Side-chain preferences of a minibinder against the recombinase XerD

The target is the site-specific recombinase XerD from Pseudomonadota, with the sequence: MKIKPILASRDTRKKVRTYLAATQAKNTQLAYRSDIAHFLESGGKIPATPHCVASYLAVHANTLSLATLNRRVVAIGHAHKDKGFASPTRSALVTDTLRGIRRINGSKQRQVMPLLKTDLVKITRKLTGLIGLRDKALLLIGFAGAFRRSELVALQVEDVRFVTEGVLIQMRRSKTDQNGIGRNVAIPYTNGRQCPVQALKLWLKKSAIKTGTLFRRMNRFEQITDYGLCAASVALIIKQRVAEVGLNPKQYSGHSLRAGLVTSAAKAGVSCWKIRQQTAHKSDVMLQRYIRDGQLFHNNAVSKIW

The starting design is a 70-residue minibinder, with the sequence: SLRAYLIDTLQILIKLAEEAEDDDDDNVDGAREFVAIILAGGGEDADIFMQLSKDELLEVMKEMKEVFQE

Predicted structure:
């Protein structure tokens, strides 16, 4: 049980109450003031018209998440109420603007740099030691399988089957899904020193992991622990490793692996149907555009990249 | 009030996080940022909240909302 996350569900209530008792009123005030300051610095004023608020949202729609935009709208509304003004944020113009931004940005093509296959080769070539073997396998498997970071850290040795053509990885939907409808991800052997399948084999050999979580934390003595990596750690590893090869870590996230496969496969002329099969996307604005354009016809994405 | 701002913000962030498919969603990251600001104030413990899974984050936000509605 030593791989349990910092916050367990039973511990969650106790820990939240402890943090809240200490400083939350001051922190809430700072967050609120910061939200209002951003609005004012962008040319807003209080009282604001609905058009003023809607324009503010539209200007920042491509750089701020919908979560941040909604937080700012809540702050603006309460600032009006606190000063005795009618709040513009409940107007149809503001609510329709948020709805439009949600429709556009809900497909998740916010400005995240794809981690291309060429970038992966640069990164993985420099990795050394047992931590380097883990990170190499993690990055190459995550890219080739187009795994979300949450899927990647959930992989178990029991879900991995090596076959003549490469590796088959069984993906489960969730532990609560009694239908057991998952998917299999096929990753073929590739040419060269940066083969995802060979990297995974070497990681399993050197780590001696026989059961359970595939990718684990290491202690300060570089020994593998029973604790799995959490999904946030994948993003931090990506940022660290891209920084080591001169790329800007602020432009990369956990989405960079999945975006990297999609972009690399599109450049190689792999069909949208094969990309969708590998990524298991339900719907994606960028993927839908490739399907409609017919630019990504035929060929397995992984085989085409390598 | 600050209490109302916090409760209203949490309600929206919970909805966005529930709608997200996985931990990699930008709205889940935005919610992590808010929780880290409120609970840790940008201090040393902020990284703990930035590392939460989607499900863990939902538990934290729902508990925060419950506490502030008391």

All structures and binding outcomes described here are computed predictions, and none has been measured.

The first variant, Leu6Ala, shortens a leucine in the binder's first helix that rests against target Thr28. If tested, it is expected to come out behind the starting design. The altered binder cannot be placed reliably on the target, so its contacts are unknown. Alanine may give up useful packing in this particular sequence, and the mutation is set aside.

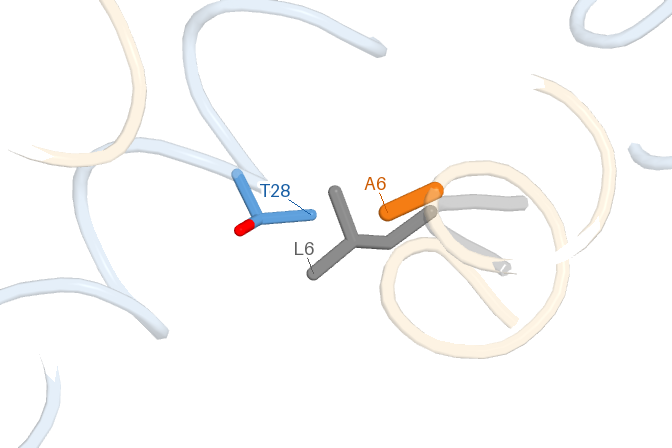
Leu6Ala is laid onto the earlier pose beside target Thr28, with the old side chain in gray, the new one in orange and the target residue in blue. Only one of the repeated predictions is pictured each time, with dashes for its possible hydrogen bonds; the text goes by what most predictions agree on, which may be fewer bonds.

Tyr5Gln+Asp24His alters two separate sites. Tyr5, in the first helix, lies against target Thr28, Tyr32, Ala75 and His78 and hydrogen-bonds to Asp35. The binder's Asp24, in the following loop, forms a salt bridge with target Arg149 and also contacts His255. All told, this variant is predicted to bind far more weakly than the starting design. No dependable pose emerges. Losing either the aromatic ring or the negative charge could be responsible, and the two effects cannot be separated.

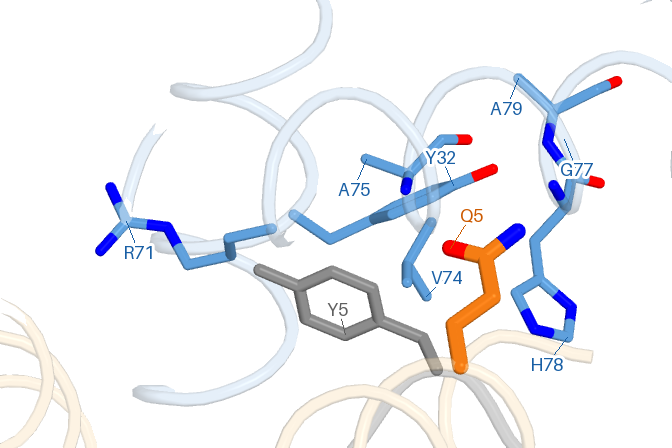
Tyr5Gln is laid onto the earlier pose among target residues including Tyr32, Val74, Ala75 and His78.

Leu2Val changes a residue near the start of the first helix that touches target Gln29 and Tyr32. With valine in place, the modelled engagement is far worse than that of the starting design, and the binder's position is uncertain. Valine is shorter than leucine and less favorable in a helix, so it may fail to reach the target or may loosen the end of the helix.

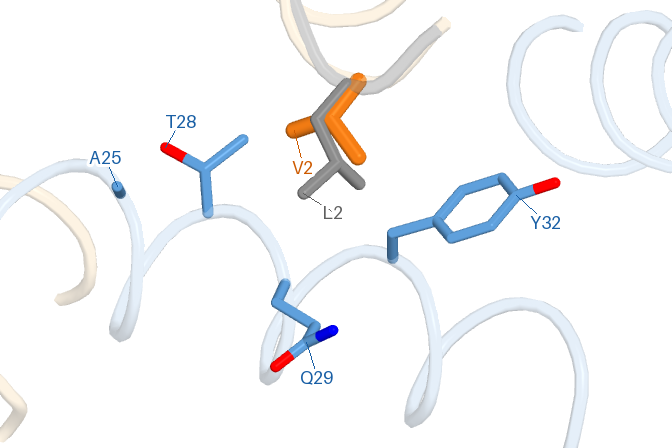
Leu2Val is laid onto the earlier pose near target Ala25, Thr28, Gln29 and Tyr32.

Tyr5Phe+Ile38Asn removes the hydroxyl from the tyrosine that bonds to target Asp35. It also replaces a second-helix isoleucine whose side chain meets target Thr28 and whose backbone bonds to target Asn27. Judged against the starting design, the pair is predicted to confer diminished binding. The complex is too uncertain to read, but the missing hydrogen bond and the polar substitute for a packing residue are both plausible costs.

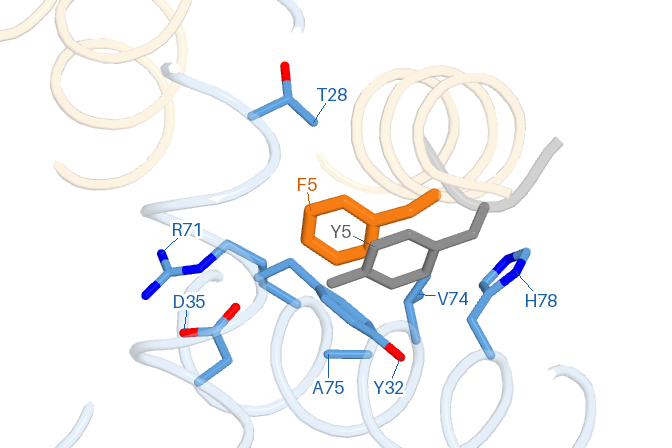
Tyr5Phe is shown with target residues including Thr28, Tyr32, Asp35 and His78.

Leu39Asp puts a charge in the second helix, where leucine lies against target Tyr19 and Leu20. In a test, this variant is expected to come out ahead of the starting design, and it becomes the best design so far. Asp39 trades the nonpolar contacts for a hydrogen bond to target Gln24. Elsewhere, binder Ile38 gains contact with that glutamine and binder Phe68 with target Ala21, while binder Glu63 loses its hold on target Arg13 and Val16. The gains around Gln24 appear to outweigh the losses.

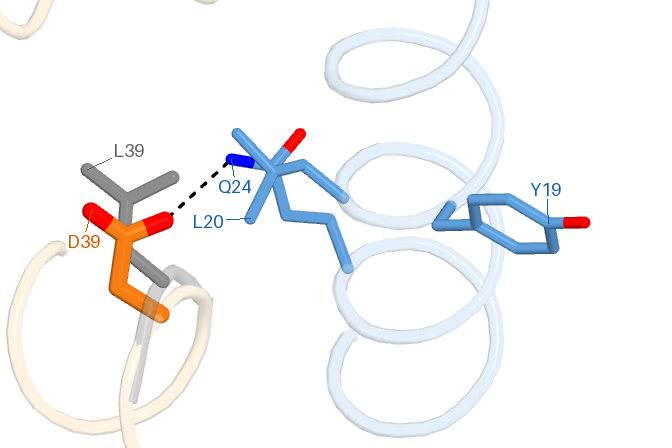
Leu39Asp is shown with target Tyr19, Leu20 and Gln24.

With Asp39 carried forward, Leu16Val+Met64Tyr changes a first-helix leucine that covers target Leu66 and Ala67, and a fourth-helix methionine that only grazes target Gln24. Overall, the variant is computed to bind far more weakly than the best design so far. It has no well-defined placement. Valine may be too short to preserve the packing, or tyrosine too bulky for its site.

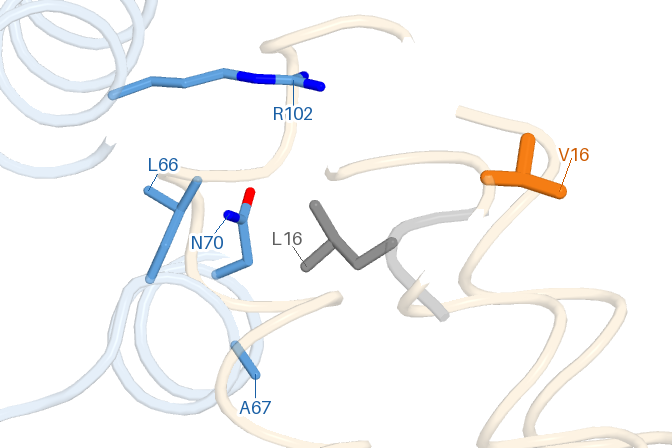
Leu16Val is laid onto the earlier pose near target Leu66, Ala67, Asn70 and Arg102.

Phe34Leu replaces a second-helix ring that leans on target Arg71. With leucine in place, the target is predicted to be engaged far less well than by the best design so far. No trustworthy contacts can be drawn, but the loss belongs to this one mutation. A flat aromatic face often pairs well with arginine, and a branched aliphatic side chain is probably a poor substitute.

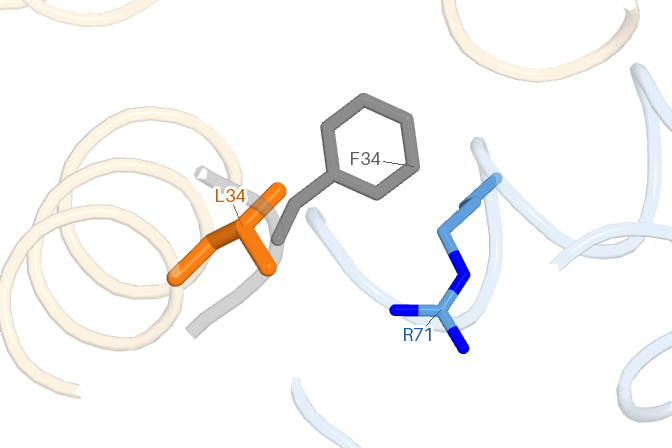
Phe34Leu is laid onto the earlier pose beside target Arg71.

Asp22Asn+Ile38Tyr neutralizes a loop residue that forms a salt bridge with target Arg148, and enlarges the isoleucine that now sits against target Gln24 and Thr28. Compared with the best design so far, the pair confers greatly diminished binding in the prediction. The pose is unresolved, leaving both the lost charge and crowding by the tyrosine as possible causes.

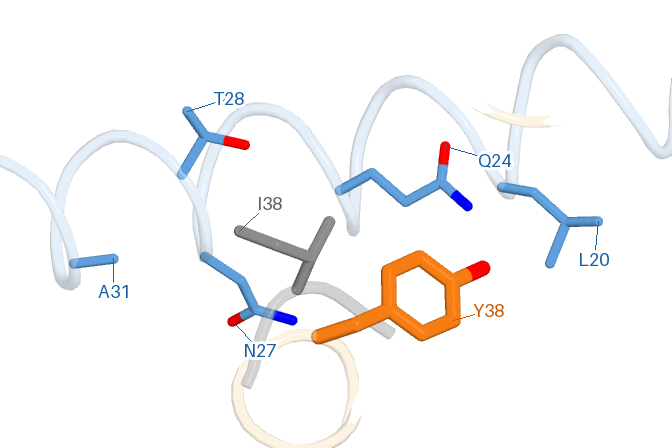
Ile38Tyr is laid onto the earlier pose among target Leu20, Gln24, Asn27, Thr28 and Ala31.

Gln51Trp+Val67Trp replaces a third-helix glutamine touching target Cys230 and a fourth-helix valine touching target Arg17. If tested, it is predicted to fall behind the best design so far. Trp51 finds no lasting partner, and Trp67 simply keeps the contact that valine made. The binder shifts, gaining a hydrogen bond from its Asp25 to target Ser107 and losing one from its Ser1 backbone to target Asp82. The added bulk seems to displace the binder without adding useful packing.

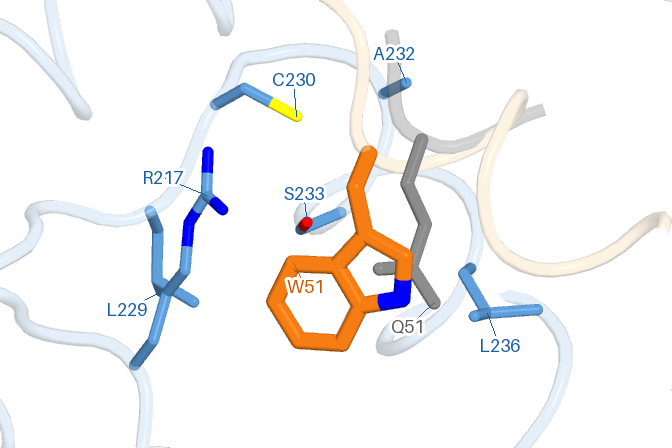
Gln51Trp is shown with target residues including Arg217, Leu229, Cys230 and Ser233.

Tyr5Arg changes only the first-helix tyrosine, which here bonds to target Asp35 and nestles among Thr28, Tyr32, Val74, Ala75 and His78. All told, this variant is expected to bind far more weakly than the best design so far. No reliable arrangement is found. Although arginine could in principle pair with the target aspartate, its flexible, charged side chain probably cannot fill the site as the ring does.

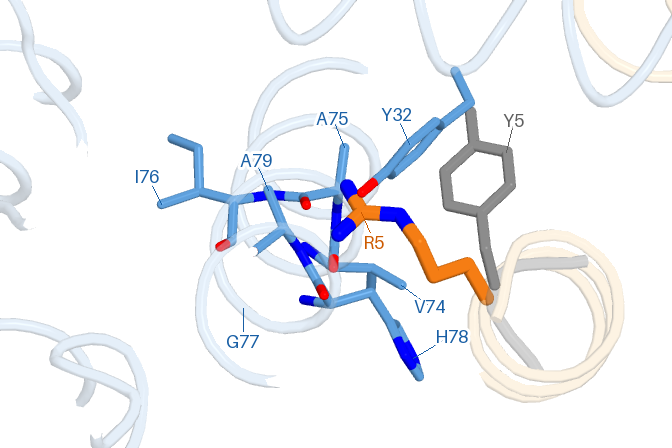
Tyr5Arg is laid onto the earlier pose among target residues including Tyr32, Val74, Ala75 and His78.

Leu6Ala+Asp39Asn shortens a leucine that now only brushes target Thr28, and neutralizes the aspartate bonded to target Gln24. With both in place, the modelled engagement is better than that of the best design so far, and both are carried forward. Ala6 still brushes the threonine, Asn39 keeps the hydrogen bond, and binder Phe68 loses contact with target Ala21. These contacts do not explain the gain. Since Leu6Ala alone sets the starting design back, how a binder with Ala6 fares seems to depend on the rest of its sequence.

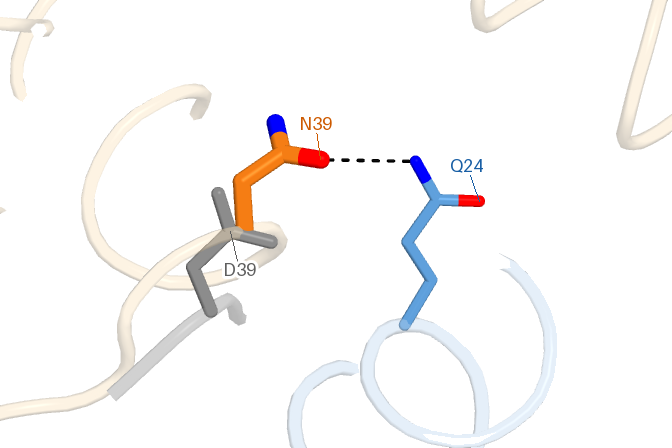
Asp39Asn is shown with target Gln24.

Asp26Pro+Asn39Leu changes two second-helix residues, one forming a salt bridge with target Arg110 and the other a hydrogen bond with target Gln24. Judged against the best design so far, it confers lower predicted binding. In a shifted pose, Pro26 touches target Gln109 and Leu39 touches target Leu20. Binder Leu2 gains target Thr28, and binder Tyr5 and Ile37 gain target Ala31, while binder Ile38 leaves target Gln24. The new packing may not repay the two lost polar interactions, and proline may also constrain the backbone unfavorably.

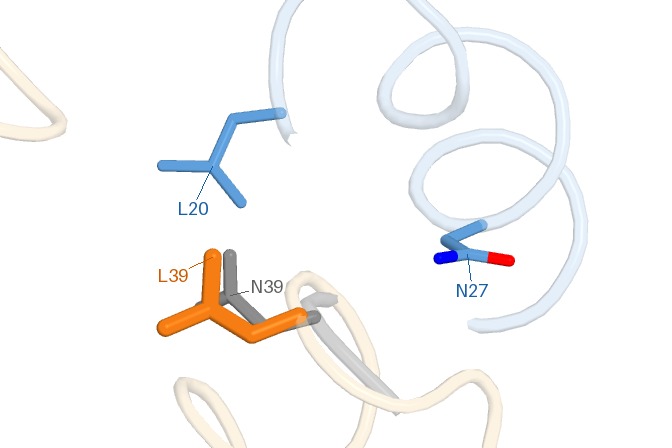
Asn39Leu is shown near target Leu20 and Asn27, with the old binder laid onto the new pose.

Asn39Leu+Glu63Val again replaces the asparagine bonded to target Gln24, this time along with a fourth-helix glutamate that has no stable partner on the target. If tested, it is expected to come out ahead of the best design so far, and both mutations are kept. The pose shifts, with Leu39 lying against target Tyr19 and Leu20, and Val63 against target Arg13 and Val16. Binder Leu2 and Tyr5 gain target Thr28 and Ala31 respectively, binder Asp45 bonds to target Tyr19, and binder Ile38 leaves target Gln24. Val63 plausibly suits the nonpolar surface offered by the target valine and the arginine's hydrocarbon stem. This sequence differs from the less favorable Leu6Ala variant only at position 63, which supports crediting Glu63Val.

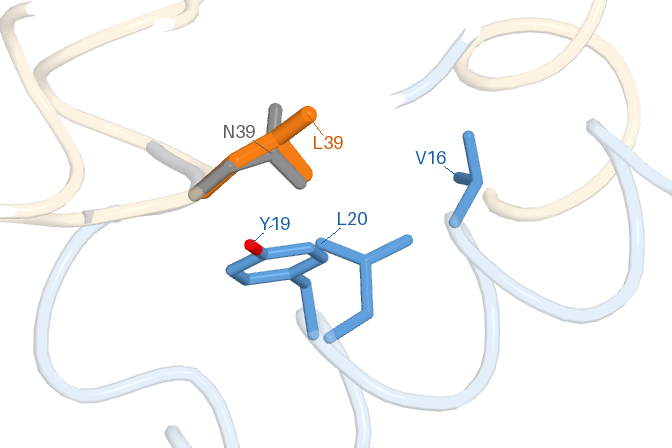
Asn39Leu is shown near target Val16, Tyr19 and Leu20, with the old binder laid onto the new pose.

Leu16Met+Ile48Glu alters the leucine over target Leu66 and Ala67, and a third-helix isoleucine with no consistent target contact. On balance, the variant is predicted to bind about as well as the best design so far, and it is not adopted. Met16 keeps the leucine's partners, Glu48 merely skims target Ile3, Lys4 and Pro5, and binder Tyr5 loses target Val74. Methionine probably has enough nonpolar reach to stand in for leucine, while position 48 appears peripheral.

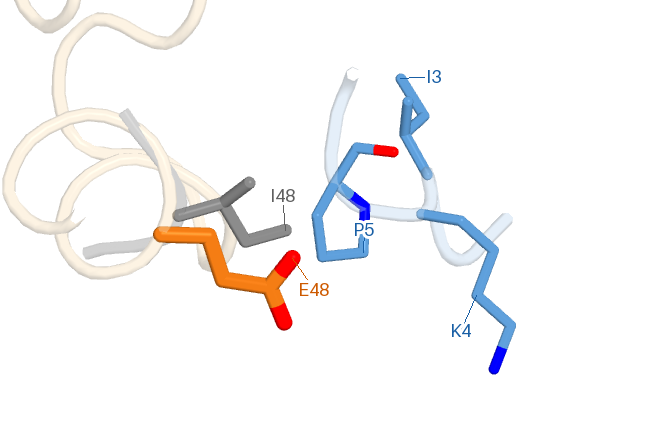
Ile48Glu is shown near target Ile3, Lys4 and Pro5, with the old binder laid onto the new pose.

Thr9Tyr+Glu19Asp changes two first-helix residues, a threonine against target Arg71 and a glutamate in a salt bridge with target Arg102. With this pair in place, the computed engagement is worse than that of the best design so far. Tyr9 bonds to the backbone of target Ala67 and spreads over Asn70, Arg71 and Val74, but the shorter Asp19 loses the salt bridge. Binder Ile37 and Met64 gain contacts, whereas binder Leu2, Tyr5 and Leu13 lose some packing. The lost charge pair, or displacement by the larger ring, may outweigh what tyrosine adds.

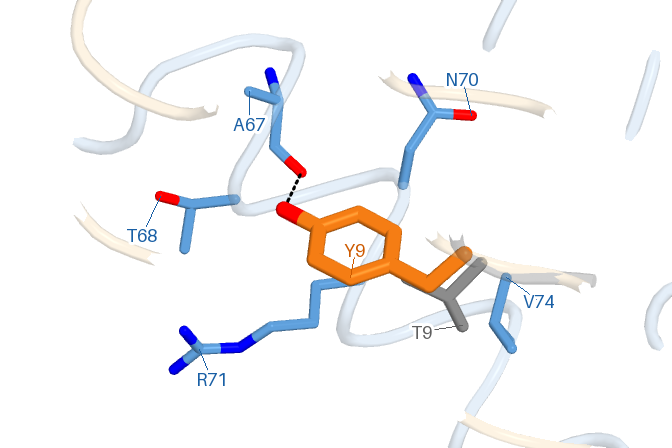
Thr9Tyr is shown with target Ala67, Thr68, Asn70, Arg71 and Val74.

The best design overall is the one produced by Asn39Leu+Glu63Val. Because position 39 has returned to leucine, it differs from the starting design only by Leu6Ala+Glu63Val. Its predicted binding is far better than that of the start, and its interface is modelled with confidence.

Its sequence is: SLRAYAIDTLQILIKLAEEAEDDDDDNVDGAREFVAIILAGGGEDADIFMQLSKDELLEVMKVMKEVFQE

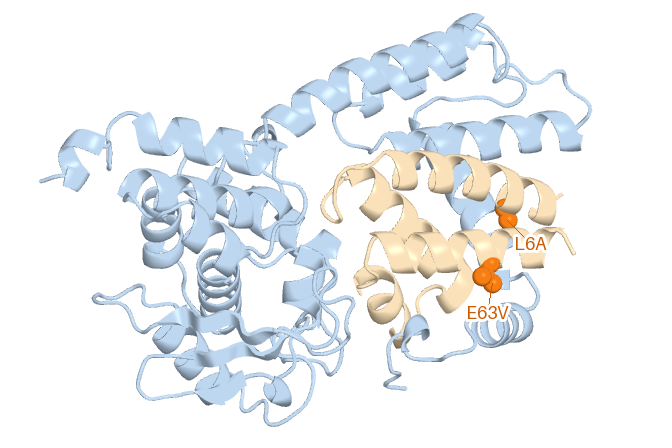
The final complex is shown with the target in pale blue, the binder in pale orange and the side chains changed by Leu6Ala+Glu63Val as orange spheres.

Against XerD, the predictions favor a binder whose first helix places leucine at position 2 against target Gln29 and Tyr32, and tyrosine at position 5 between target Tyr32 and His78, within bonding distance of Asp35. They also favor a long nonpolar side chain at position 16 over target Leu66 and Ala67, an aromatic ring at 34 against target Arg71, and isoleucine at 38 beside target Thr28. Along the target helix bearing Arg13, Val16, Tyr19 and Leu20, the preferred combination is valine at binder position 63 with leucine at 39, although a polar residue at 39 that bonds to target Gln24 fares better while 63 is glutamate. Acidic binder residues complete the interface, with Glu19, Asp29, Glu56 and Glu70 meeting target Arg102, Arg149, Arg173 and Arg17 respectively.

The predictions weigh most clearly against valine at binder position 2, arginine at 5 and leucine at 34. With less certainty, because the mutations come in pairs, they also disfavor shortening Leu16, shortening or neutralizing acids that face target arginines, and adding bulky aromatic side chains at positions 9, 38, 51, 64 and 67.